The starting design is an antibody Fv modelled against a VOC family protein from Mycobacteriaceae, with both its heavy and light chains resting on the target. Every structure and binding outcome here is a computed prediction, and experiments could tell a different story.

Target: MSVLRVLHLPEFYFGDDAVVAAFDDAGLGVLVAALEQAHVHGASQIEHPGHAHHFLVQASAADLELRADRVRWRLDRATITEMIDKLAALKHGTSGHHYVDIDTPAKTLVLSLNEYLDTSWINTPTVNL

Starting design: VH: QVQLQQSGAELVRPGASVTLSCKASGYNSTIKLMHWVKQTPVHGLEWIGTIDTLYGLPAYNQKFKGKAILTAGKSSSTAYMELRSLTSEDSAVYYCTGFKKKVQYWGQGTLVTVSA VL: DVVMTQTPLSLPVSLGDQASISCRSSQSVVRSNGENLLHWYLQKPGQSPNLLIYKASNRSSGVPDRFSGSGSGTDFTLKISRVEAEDLGVYFCSQQNHRPQTFGGGTKLEIK

Predicted structure:
């Protein structure tokens, strides 16, 4: 139902890699809730078969670890606050993004609403099943 | 050095569709994110959208969603843009552009003329 | 959409003149890390646009040092210290901080 995907896109901007967190409107809400819970409790998670997200508060610079079955978000509290604010700013648009500084696996996290999502309904109009 | 080679000029009738191509060539020439840009005298330069050639996932300017469909070829060397339901407002020069090793490359542009 | 306003629309010069082009965005284009996601392009007659300045002040590879970019937030300037014939064409600013990426309307640099 909700979509939240995390992609490592090489050579995204002026030859620099980026990590893109692509989400729909429902996924935005789920991400904000998980960040708020992590901010308060030090950890949170989004359970989904094959696409789990684990959030952990840390003192060191924010980073993400992308595995086949999960994404681990290790975030300092300032970055969590910044992300919540930027996600709130996206709520009023149909699509868009904001940038957040992280350490690994790239220096830039892109918070991307309704971009870089599966467009199979556009590309396969004959598949109605 | 990368070179972006776009398909040739198109003269098409209103209501038709057209597919433009953009092929990266040269040594070590894969462009991972290909952007498409429309140029007209009235509106200047407008970003249409971006296609990720590795995963085949697009991002669109809302203005062009449904008008343009971005795809990537199997080899990741060619990006495609389909323009649907053409009108005179779609007459423009269309560019592809992307980055490799901190250099931005542009295709030569494809002129699309929509005429009855 | 973020509106990018360039002034002037046309800039007639003599060769050797200093030229200055202004770009103003309707919203801030600065990232949290302090980078201004504002870029300048030159489109010479009959050619594609080419990147001139990225992130407000960084010259792209091969761009002469007579080109300089400055500004932050919403107000940006491109300066050419001594205009040469190869500098003639249309200059565009562009922002990439907000989706969709948007361009200014252009400034035509031309001989008096």
């Amino acid at each position: 139902m909700s979509v939240l995907r995390v992609l490592h896109l090489p050579e995204f901007y002026f030859g620099d890699d980026a990590v893109v967190a692509a989400f729909d409107d429902a996924g935005l809400g789920v991400l904000v809730a998980a960040l708020e819970q992590a901010h308060v409790h030090g950890a949170s998670q989004i359970e989904h078969p094959g696409h789990a997200h684990h959030f952990l508060v840390q003192a060191s610079a924010a980073d993400l670890e992308l595995r086949a079955d999960r994404v681990r978000w290790r975030l300092d509290r300032a970055t969590i606050t910044e992300m919540i604010d930027k996600l709130a700013a996206l709520k009023h648009g149909t699509s868009g993004h904001h940038y957040v500084d992280i350490d690994t696996p790239a220096k830039t996290l892109v918070l991307s609403l309704n971009e870089y999502l599966d467009t199979s309904w556009i590309n396969t109009p004959t598949v109605n099943l | 050095q990368v070179q972006l080679q776009q398909s040739g000029a198109e003269l098409v009738r209103p209501g038709a569709s057209v597919t433009l191509s953009c092929k990266a060539s040269g040594y070590n020439s894969t462009i991972k994110l290909m952007h498409w840009v429309k140029q007209t005298p009235v509106h200047g330069l407008e970003w249409i959208g971006t296609i990720d050639t590795l995963y085949g996932l697009p991002a669109y300017n809302q203005k062009f969603k449904g008008k343009a469909i971005l795809t990537a070829g199997k080899s990741s060397s060619t990006a495609y843009m389909e323009l649907r339901s053409l009108t005179s407002e779609d007459s423009a020069v269309y560019y592809c552009t992307g980055f490799k090793k901190k250099v931005q490359y542009w295709g030569q542009g494809t002129l699309v003329t929509v005429s009855a | 959409d973020v509106v990018m306003t360039q002034t002037p629309l046309s800039l007639p010069v003599s060769l050797g003149d200093q030229a200055s082009i202004s770009c103003r965005s309707s919203q801030s284009v600065v990232r949290s890390n302090g980078e201004n996601l504002l870029h300048w392009y030159l489109q010479k007659p009959g050619q594609s646009p080419n990147l001139l300045i990225y992130k407000a002040s960084n010259r792209s590879s091969g761009v002469p040092d007579r080109f300089s970019g400055s500004g932050s937030g919403t107000d940006f300037t491109l300066k050419i210290s001594r205009v040469e014939a190869e500098d003639l064409g249309v200059y565009f600013c562009s922002q990439q901080n907000h989706r969709p990426q948007t361009f200014g309307g252009g400034t035509k640099l031309e001989i008096k």

Residues are numbered sequentially along each chain, not by an antibody scheme. The heavy-chain loops lie along the target's stretch from Leu9 to Asp16, and CDR-H2 also pairs its backbone with that of target Tyr116. The light-chain loops reach the strand carrying target His97, Tyr99 and Asp101. Target Phe14 sits between the two chains.

## Round 1: Heavy-chain Leu57

Mutating heavy-chain leucine 57 to alanine gives a design predicted to bind far worse than the start. The leucine, in CDR-H2, rests against target Tyr116, while the alanine variant cannot be placed reliably on the target. A methyl group is probably too small to supply the hydrophobic surface needed here, and the leucine stays.

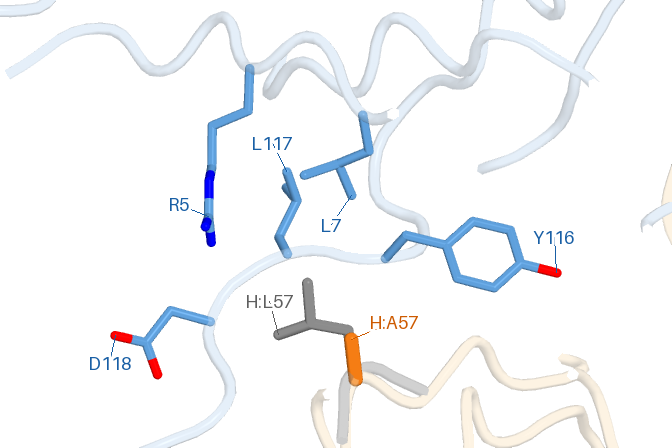
Heavy-chain leucine 57 (gray) to alanine (orange), with the variant laid onto the earlier pose and target residues including Leu7, Tyr116 and Asp118 in blue. Only one of the repeated predictions is pictured each time, with dashes for its possible hydrogen bonds; the text follows the consensus of the predictions, so the two can differ.

## Round 2: Heavy-chain Phe99

With heavy-chain phenylalanine 99 changed to methionine, the antibody is predicted to bind better. Both side chains touch target Phe14 from CDR-H3, but the flexible methionine may let the neighbouring residues settle differently. Light-chain Arg31 and Glu35 gain hydrogen bonds to target Tyr13, while light-chain Leu51 and Tyr54 leave Phe14 and heavy-chain Lys101 loses a backbone hydrogen bond to target Glu11. This becomes the best design so far.

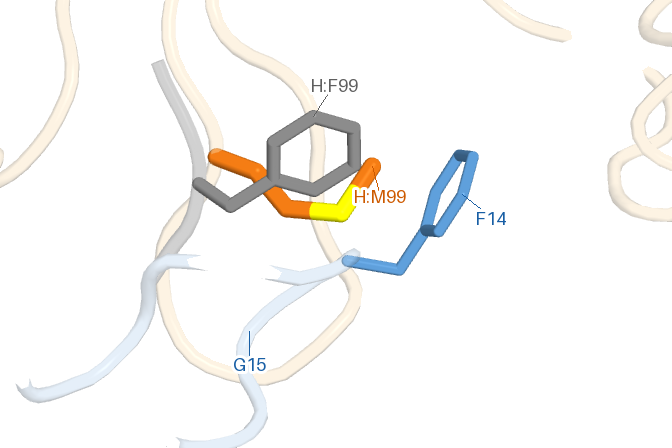
Heavy-chain phenylalanine 99 to methionine, beside target Phe14 and Gly15.

## Round 3: Heavy-chain Lys32

Next comes heavy-chain lysine 32 to tyrosine, which is predicted to bind better and is kept. This CDR-H1 position gives up a salt bridge with target Glu11 but still lies against Pro10 and Glu11, and heavy-chain Lys101 recovers its backbone hydrogen bond. Aromatic rings often fit well against proline, which may outweigh the lost charge pair.

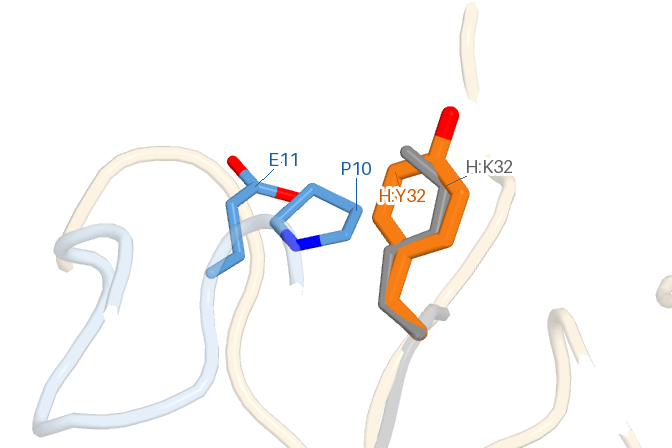
Heavy-chain lysine 32 to tyrosine, with target Pro10 and Glu11.

## Round 4: Heavy-chain Lys100

Changing heavy-chain lysine 100 to leucine leaves predicted binding about the same. The CDR-H3 lysine forms a salt bridge with target Glu11, which the leucine only grazes. That bridge seems to add little, as is common where water competes for the charges. The mutation is not carried forward.

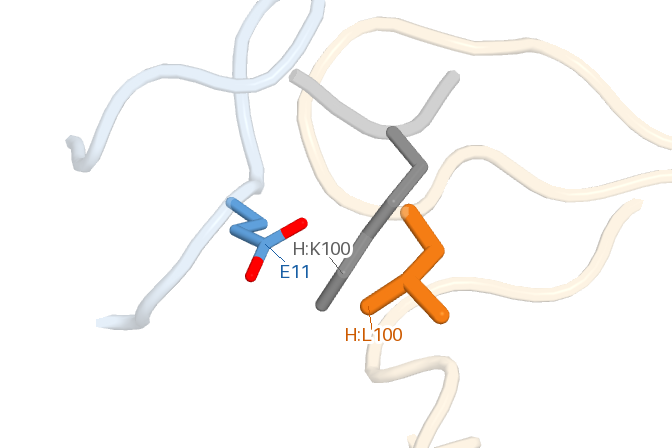
Heavy-chain lysine 100 to leucine, near target Glu11.

## Round 5: Heavy-chain Leu57

When heavy-chain leucine 57 is mutated to arginine, the design is predicted to bind far worse. In the best design so far, the leucine touches target Tyr116 and Asp118. Arginine could in principle pair with that aspartate, yet no dependable binding pose emerges. Together with the alanine result, this suggests that the position needs both bulk and a nonpolar character, and leucine remains.

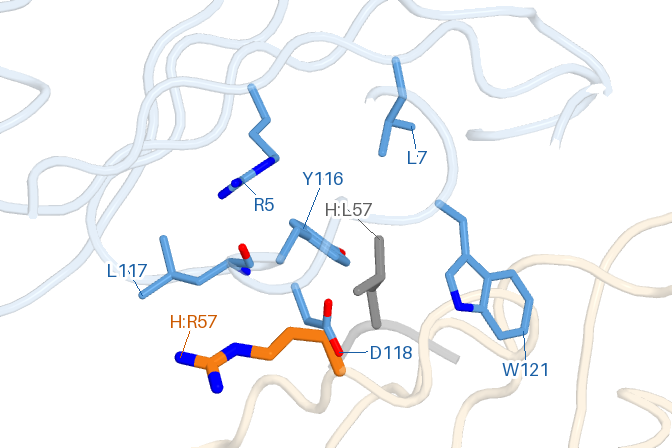
Heavy-chain leucine 57 to arginine, among target residues including Arg5, Tyr116 and Asp118.

## Round 6: Light-chain Asn97

Light-chain asparagine 97 to leucine makes little difference to predicted binding. The asparagine, in CDR-L3, only brushes target His97 and Tyr99, whereas the leucine leans on Tyr99 and makes a backbone hydrogen bond to His97. Meanwhile, backbone hydrogen bonds from light-chain Gln96 to target Tyr99 and from heavy-chain Lys101 to target Glu11 disappear. The gains and losses may cancel, and the asparagine is retained.

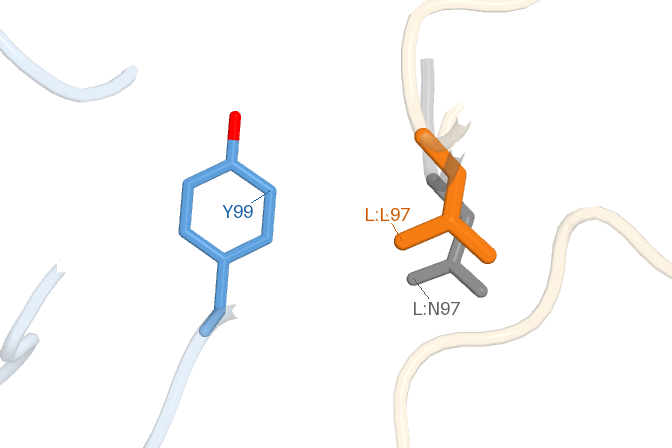
Light-chain asparagine 97 to leucine, next to target Tyr99.

## Round 7: Light-chain Arg31

A variant taking light-chain arginine 31 to leucine is predicted to bind far worse. From CDR-L1, the arginine forms a salt bridge with target Asp101, hydrogen-bonds to Tyr13 and Thr108, and lies against Tyr99. Leucine has neither a charge nor side-chain hydrogen bond donors, which probably explains why the variant finds no convincing position on the target. The mutation is dropped.

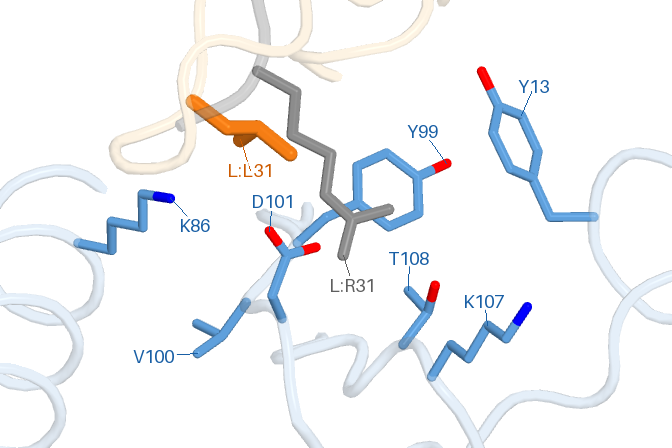
Light-chain arginine 31 to leucine, with target residues including Tyr13, Tyr99, Asp101 and Thr108.

## Round 8: Heavy-chain Asp52

After mutation of heavy-chain aspartate 52 to tyrosine, the design is predicted to bind better. The aspartate, in CDR-H2, touches only target Leu9. The tyrosine spreads across Leu9, Pro10 and Phe12 and hydrogen-bonds to the Pro10 backbone, so a ring with a polar tip appears to suit this hydrophobic patch better than a short acid.

Elsewhere, heavy-chain Gln62 gains a hydrogen bond to target Ser95, and heavy-chain Lys102 gains one to the target Phe14 backbone, though CDR-H2 gives up some other packing. The tyrosine joins the best design so far.

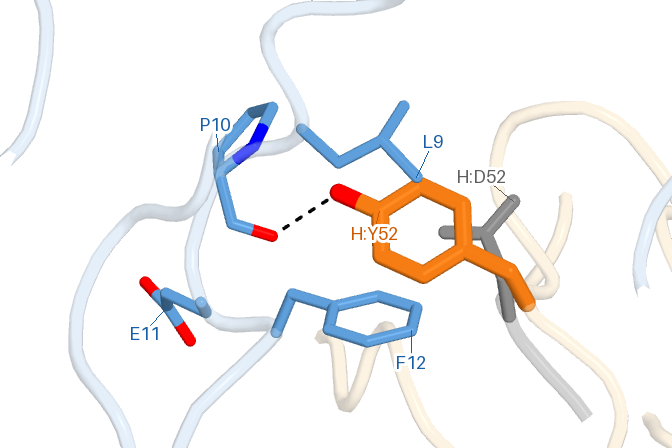
Heavy-chain aspartate 52 to tyrosine, alongside target Leu9, Pro10, Glu11 and Phe12.

## Round 9: Light-chain Glu35

Switching light-chain glutamate 35 to tyrosine yields an antibody predicted to bind worse. The CDR-L1 glutamate hydrogen-bonds to target Tyr13, but its replacement makes no lasting contact with the target. The hydrogen bonds just gained by heavy-chain Gln62 and Lys102 also vanish. A carboxylate is likely the better partner for the Tyr13 hydroxyl, and the glutamate stays.

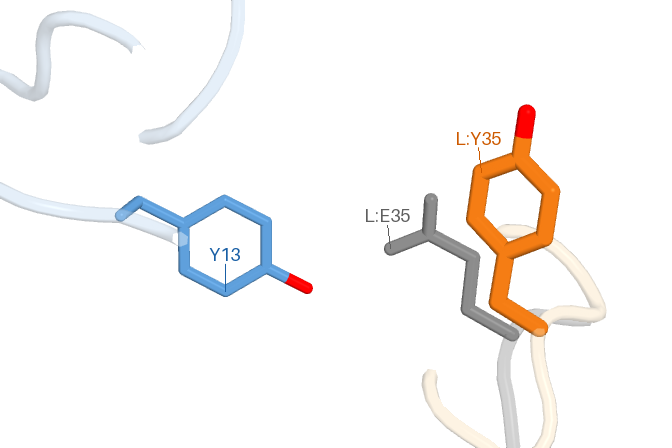
Light-chain glutamate 35 to tyrosine, near target Tyr13.

## Round 10: Light-chain Arg31

With light-chain arginine 31 changed to phenylalanine, predicted binding is far worse, and the mutation is discarded. The ring still meets target Tyr99, but the salt bridge to Asp101 and the hydrogen bonds to Tyr13 and Thr108 are gone. Since leucine also fares badly, hydrophobic contact seems unable to replace the arginine's polar network.

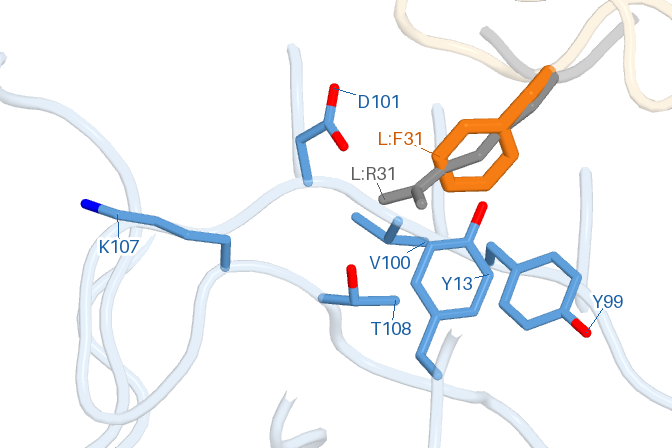
Light-chain arginine 31 to phenylalanine, with target residues including Tyr13, Tyr99, Asp101 and Thr108.

## Round 11: Heavy-chain Leu33

Mutating heavy-chain leucine 33 to methionine has no clear effect on predicted binding. Both residues touch target Phe12 from CDR-H1. The methionine also reaches target Tyr116, as does heavy-chain Thr50 in this variant, but the added contacts bring no evident benefit. The design keeps its leucine.

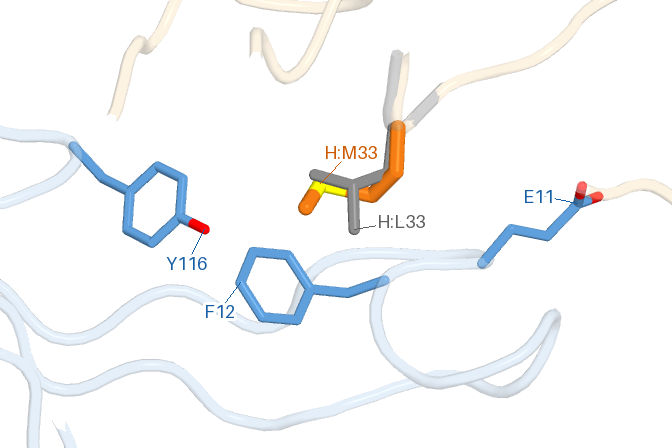
Heavy-chain leucine 33 to methionine, beside target Glu11, Phe12 and Tyr116.

## Round 12: Heavy-chain Ala59

The variant with heavy-chain alanine 59 mutated to threonine is predicted to bind far worse. Either residue sits against target Glu115 and Tyr116, so the differences lie nearby. Heavy-chain Gly56 loses its backbone pairing with target Ser120, heavy-chain Pro58 parts from that same serine, and heavy-chain Gln62 loses its hydrogen bond to target Ser95. The branched threonine may crowd a close fit and shift CDR-H2. Alanine is retained.

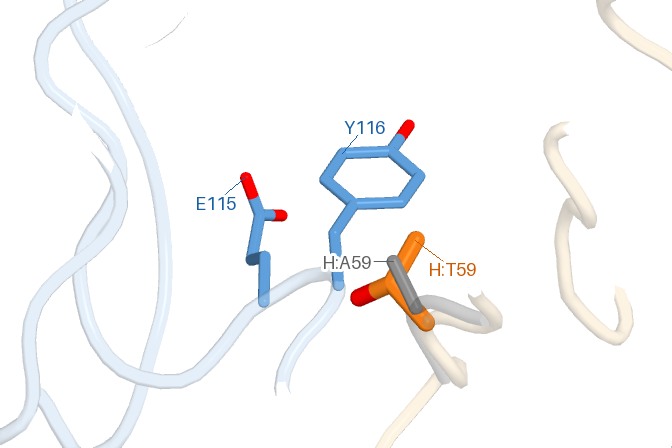
Heavy-chain alanine 59 to threonine, with target Glu115 and Tyr116.

## Round 13: Light-chain Asn33

Light-chain asparagine 33 to histidine leaves predicted binding essentially unchanged. The CDR-L1 asparagine touches target Asp101, while the histidine has no stable partner on the target. Hydrogen bonds from heavy-chain Gln62 to target Ser95 and from light-chain Arg99 to target His97 are lost too, which suggests that these contacts are dispensable. The mutation is not adopted.

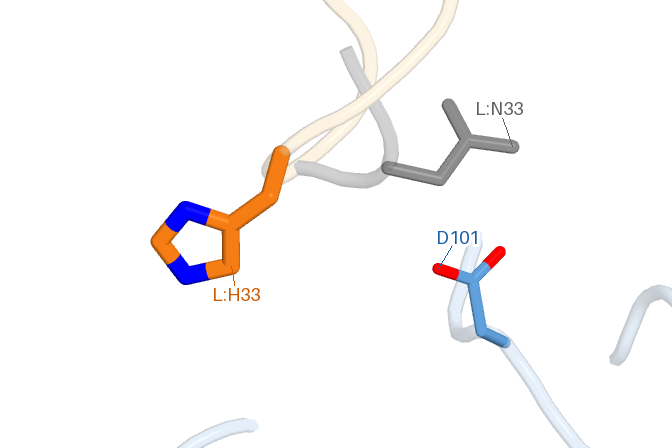
Light-chain asparagine 33 to histidine, near target Asp101.

## Round 14: Heavy-chain Met99

Taking heavy-chain methionine 99 to tryptophan produces a design predicted to bind better, and it becomes the best design so far. Target Phe14 remains the partner. Light-chain Asn97 gains a backbone hydrogen bond to target His97, while heavy-chain Lys102 loses its bond to the Phe14 backbone. The broad indole may cover Phe14 more fully, but the contacts do not explain why methionine and tryptophan both outdo the original phenylalanine.

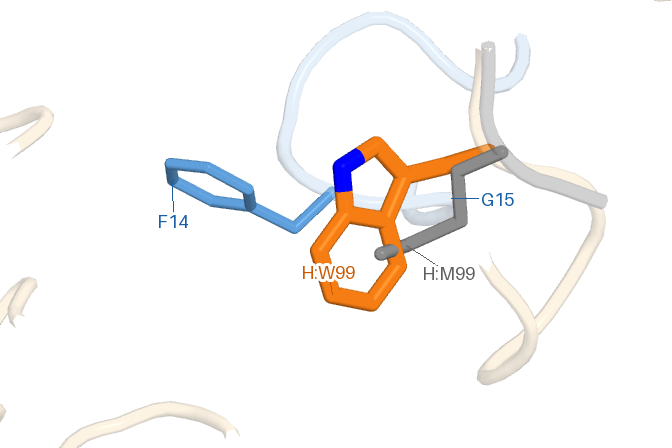
Heavy-chain methionine 99 to tryptophan, beside target Phe14 and Gly15.

## Round 15: Heavy-chain Tyr52

When heavy-chain tyrosine 52 is changed to proline, the antibody is predicted to bind about as well as before. Proline keeps the contact with target Leu9, gives up Pro10 and Phe12, and picks up Tyr116. Heavy-chain Tyr55 moves from target Leu9 to Leu7 and Tyr116, and heavy-chain Gly56 loses its pairing with target Ser120. The loop seems to find a different but comparable fit. Tyrosine stays.

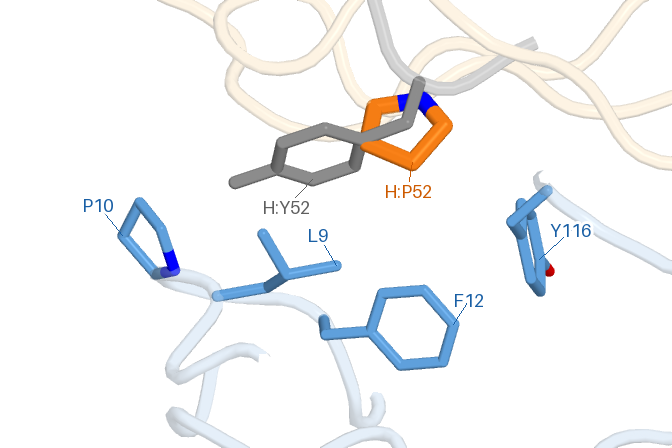
Heavy-chain tyrosine 52 to proline, with target Leu9, Pro10, Phe12 and Tyr116.

## What the target wants

The best design overall comes from round 14 and is predicted to bind far better than the start, with a confidently modelled interface. It carries three heavy-chain mutations: lysine 32 to tyrosine, aspartate 52 to tyrosine, and phenylalanine 99 to tryptophan by way of methionine.

Final design: VH: QVQLQQSGAELVRPGASVTLSCKASGYNSTIYLMHWVKQTPVHGLEWIGTIYTLYGLPAYNQKFKGKAILTAGKSSSTAYMELRSLTSEDSAVYYCTGWKKKVQYWGQGTLVTVSA VL: DVVMTQTPLSLPVSLGDQASISCRSSQSVVRSNGENLLHWYLQKPGQSPNLLIYKASNRSSGVPDRFSGSGSGTDFTLKISRVEAEDLGVYFCSQQNHRPQTFGGGTKLEIK

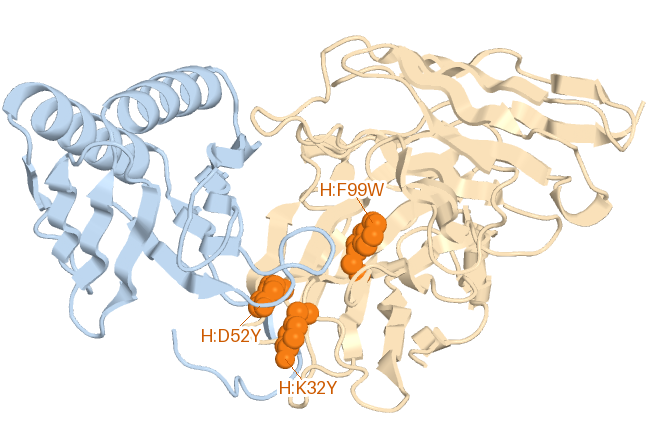
The final complex, with the target in pale blue, the antibody in pale orange and the side chains that differ from the start as orange spheres.

The predictions favor generous, uncharged side chains along the target's Leu9 to Phe14 stretch: heavy-chain Tyr32 on Pro10, heavy-chain Trp99 on Phe14, and tyrosine or proline at heavy-chain position 52 against Leu9. Around target Tyr13, Asp101 and Thr108 they favor charged hydrogen-bonding partners, above all light-chain Arg31, supported by light-chain Glu35. Near target Tyr116 they favor a close nonpolar fit, with leucine at heavy-chain position 57 and a small alanine at 59.

Heavy-chain positions 33 and 100 and light-chain positions 33 and 97 tolerate the substitutions tried, without predicted gain. The changes to avoid, by these predictions, are a hydrophobic residue in place of light-chain Arg31, tyrosine in place of light-chain Glu35, a tiny or positively charged residue at heavy-chain position 57, and a branched one at heavy-chain position 59.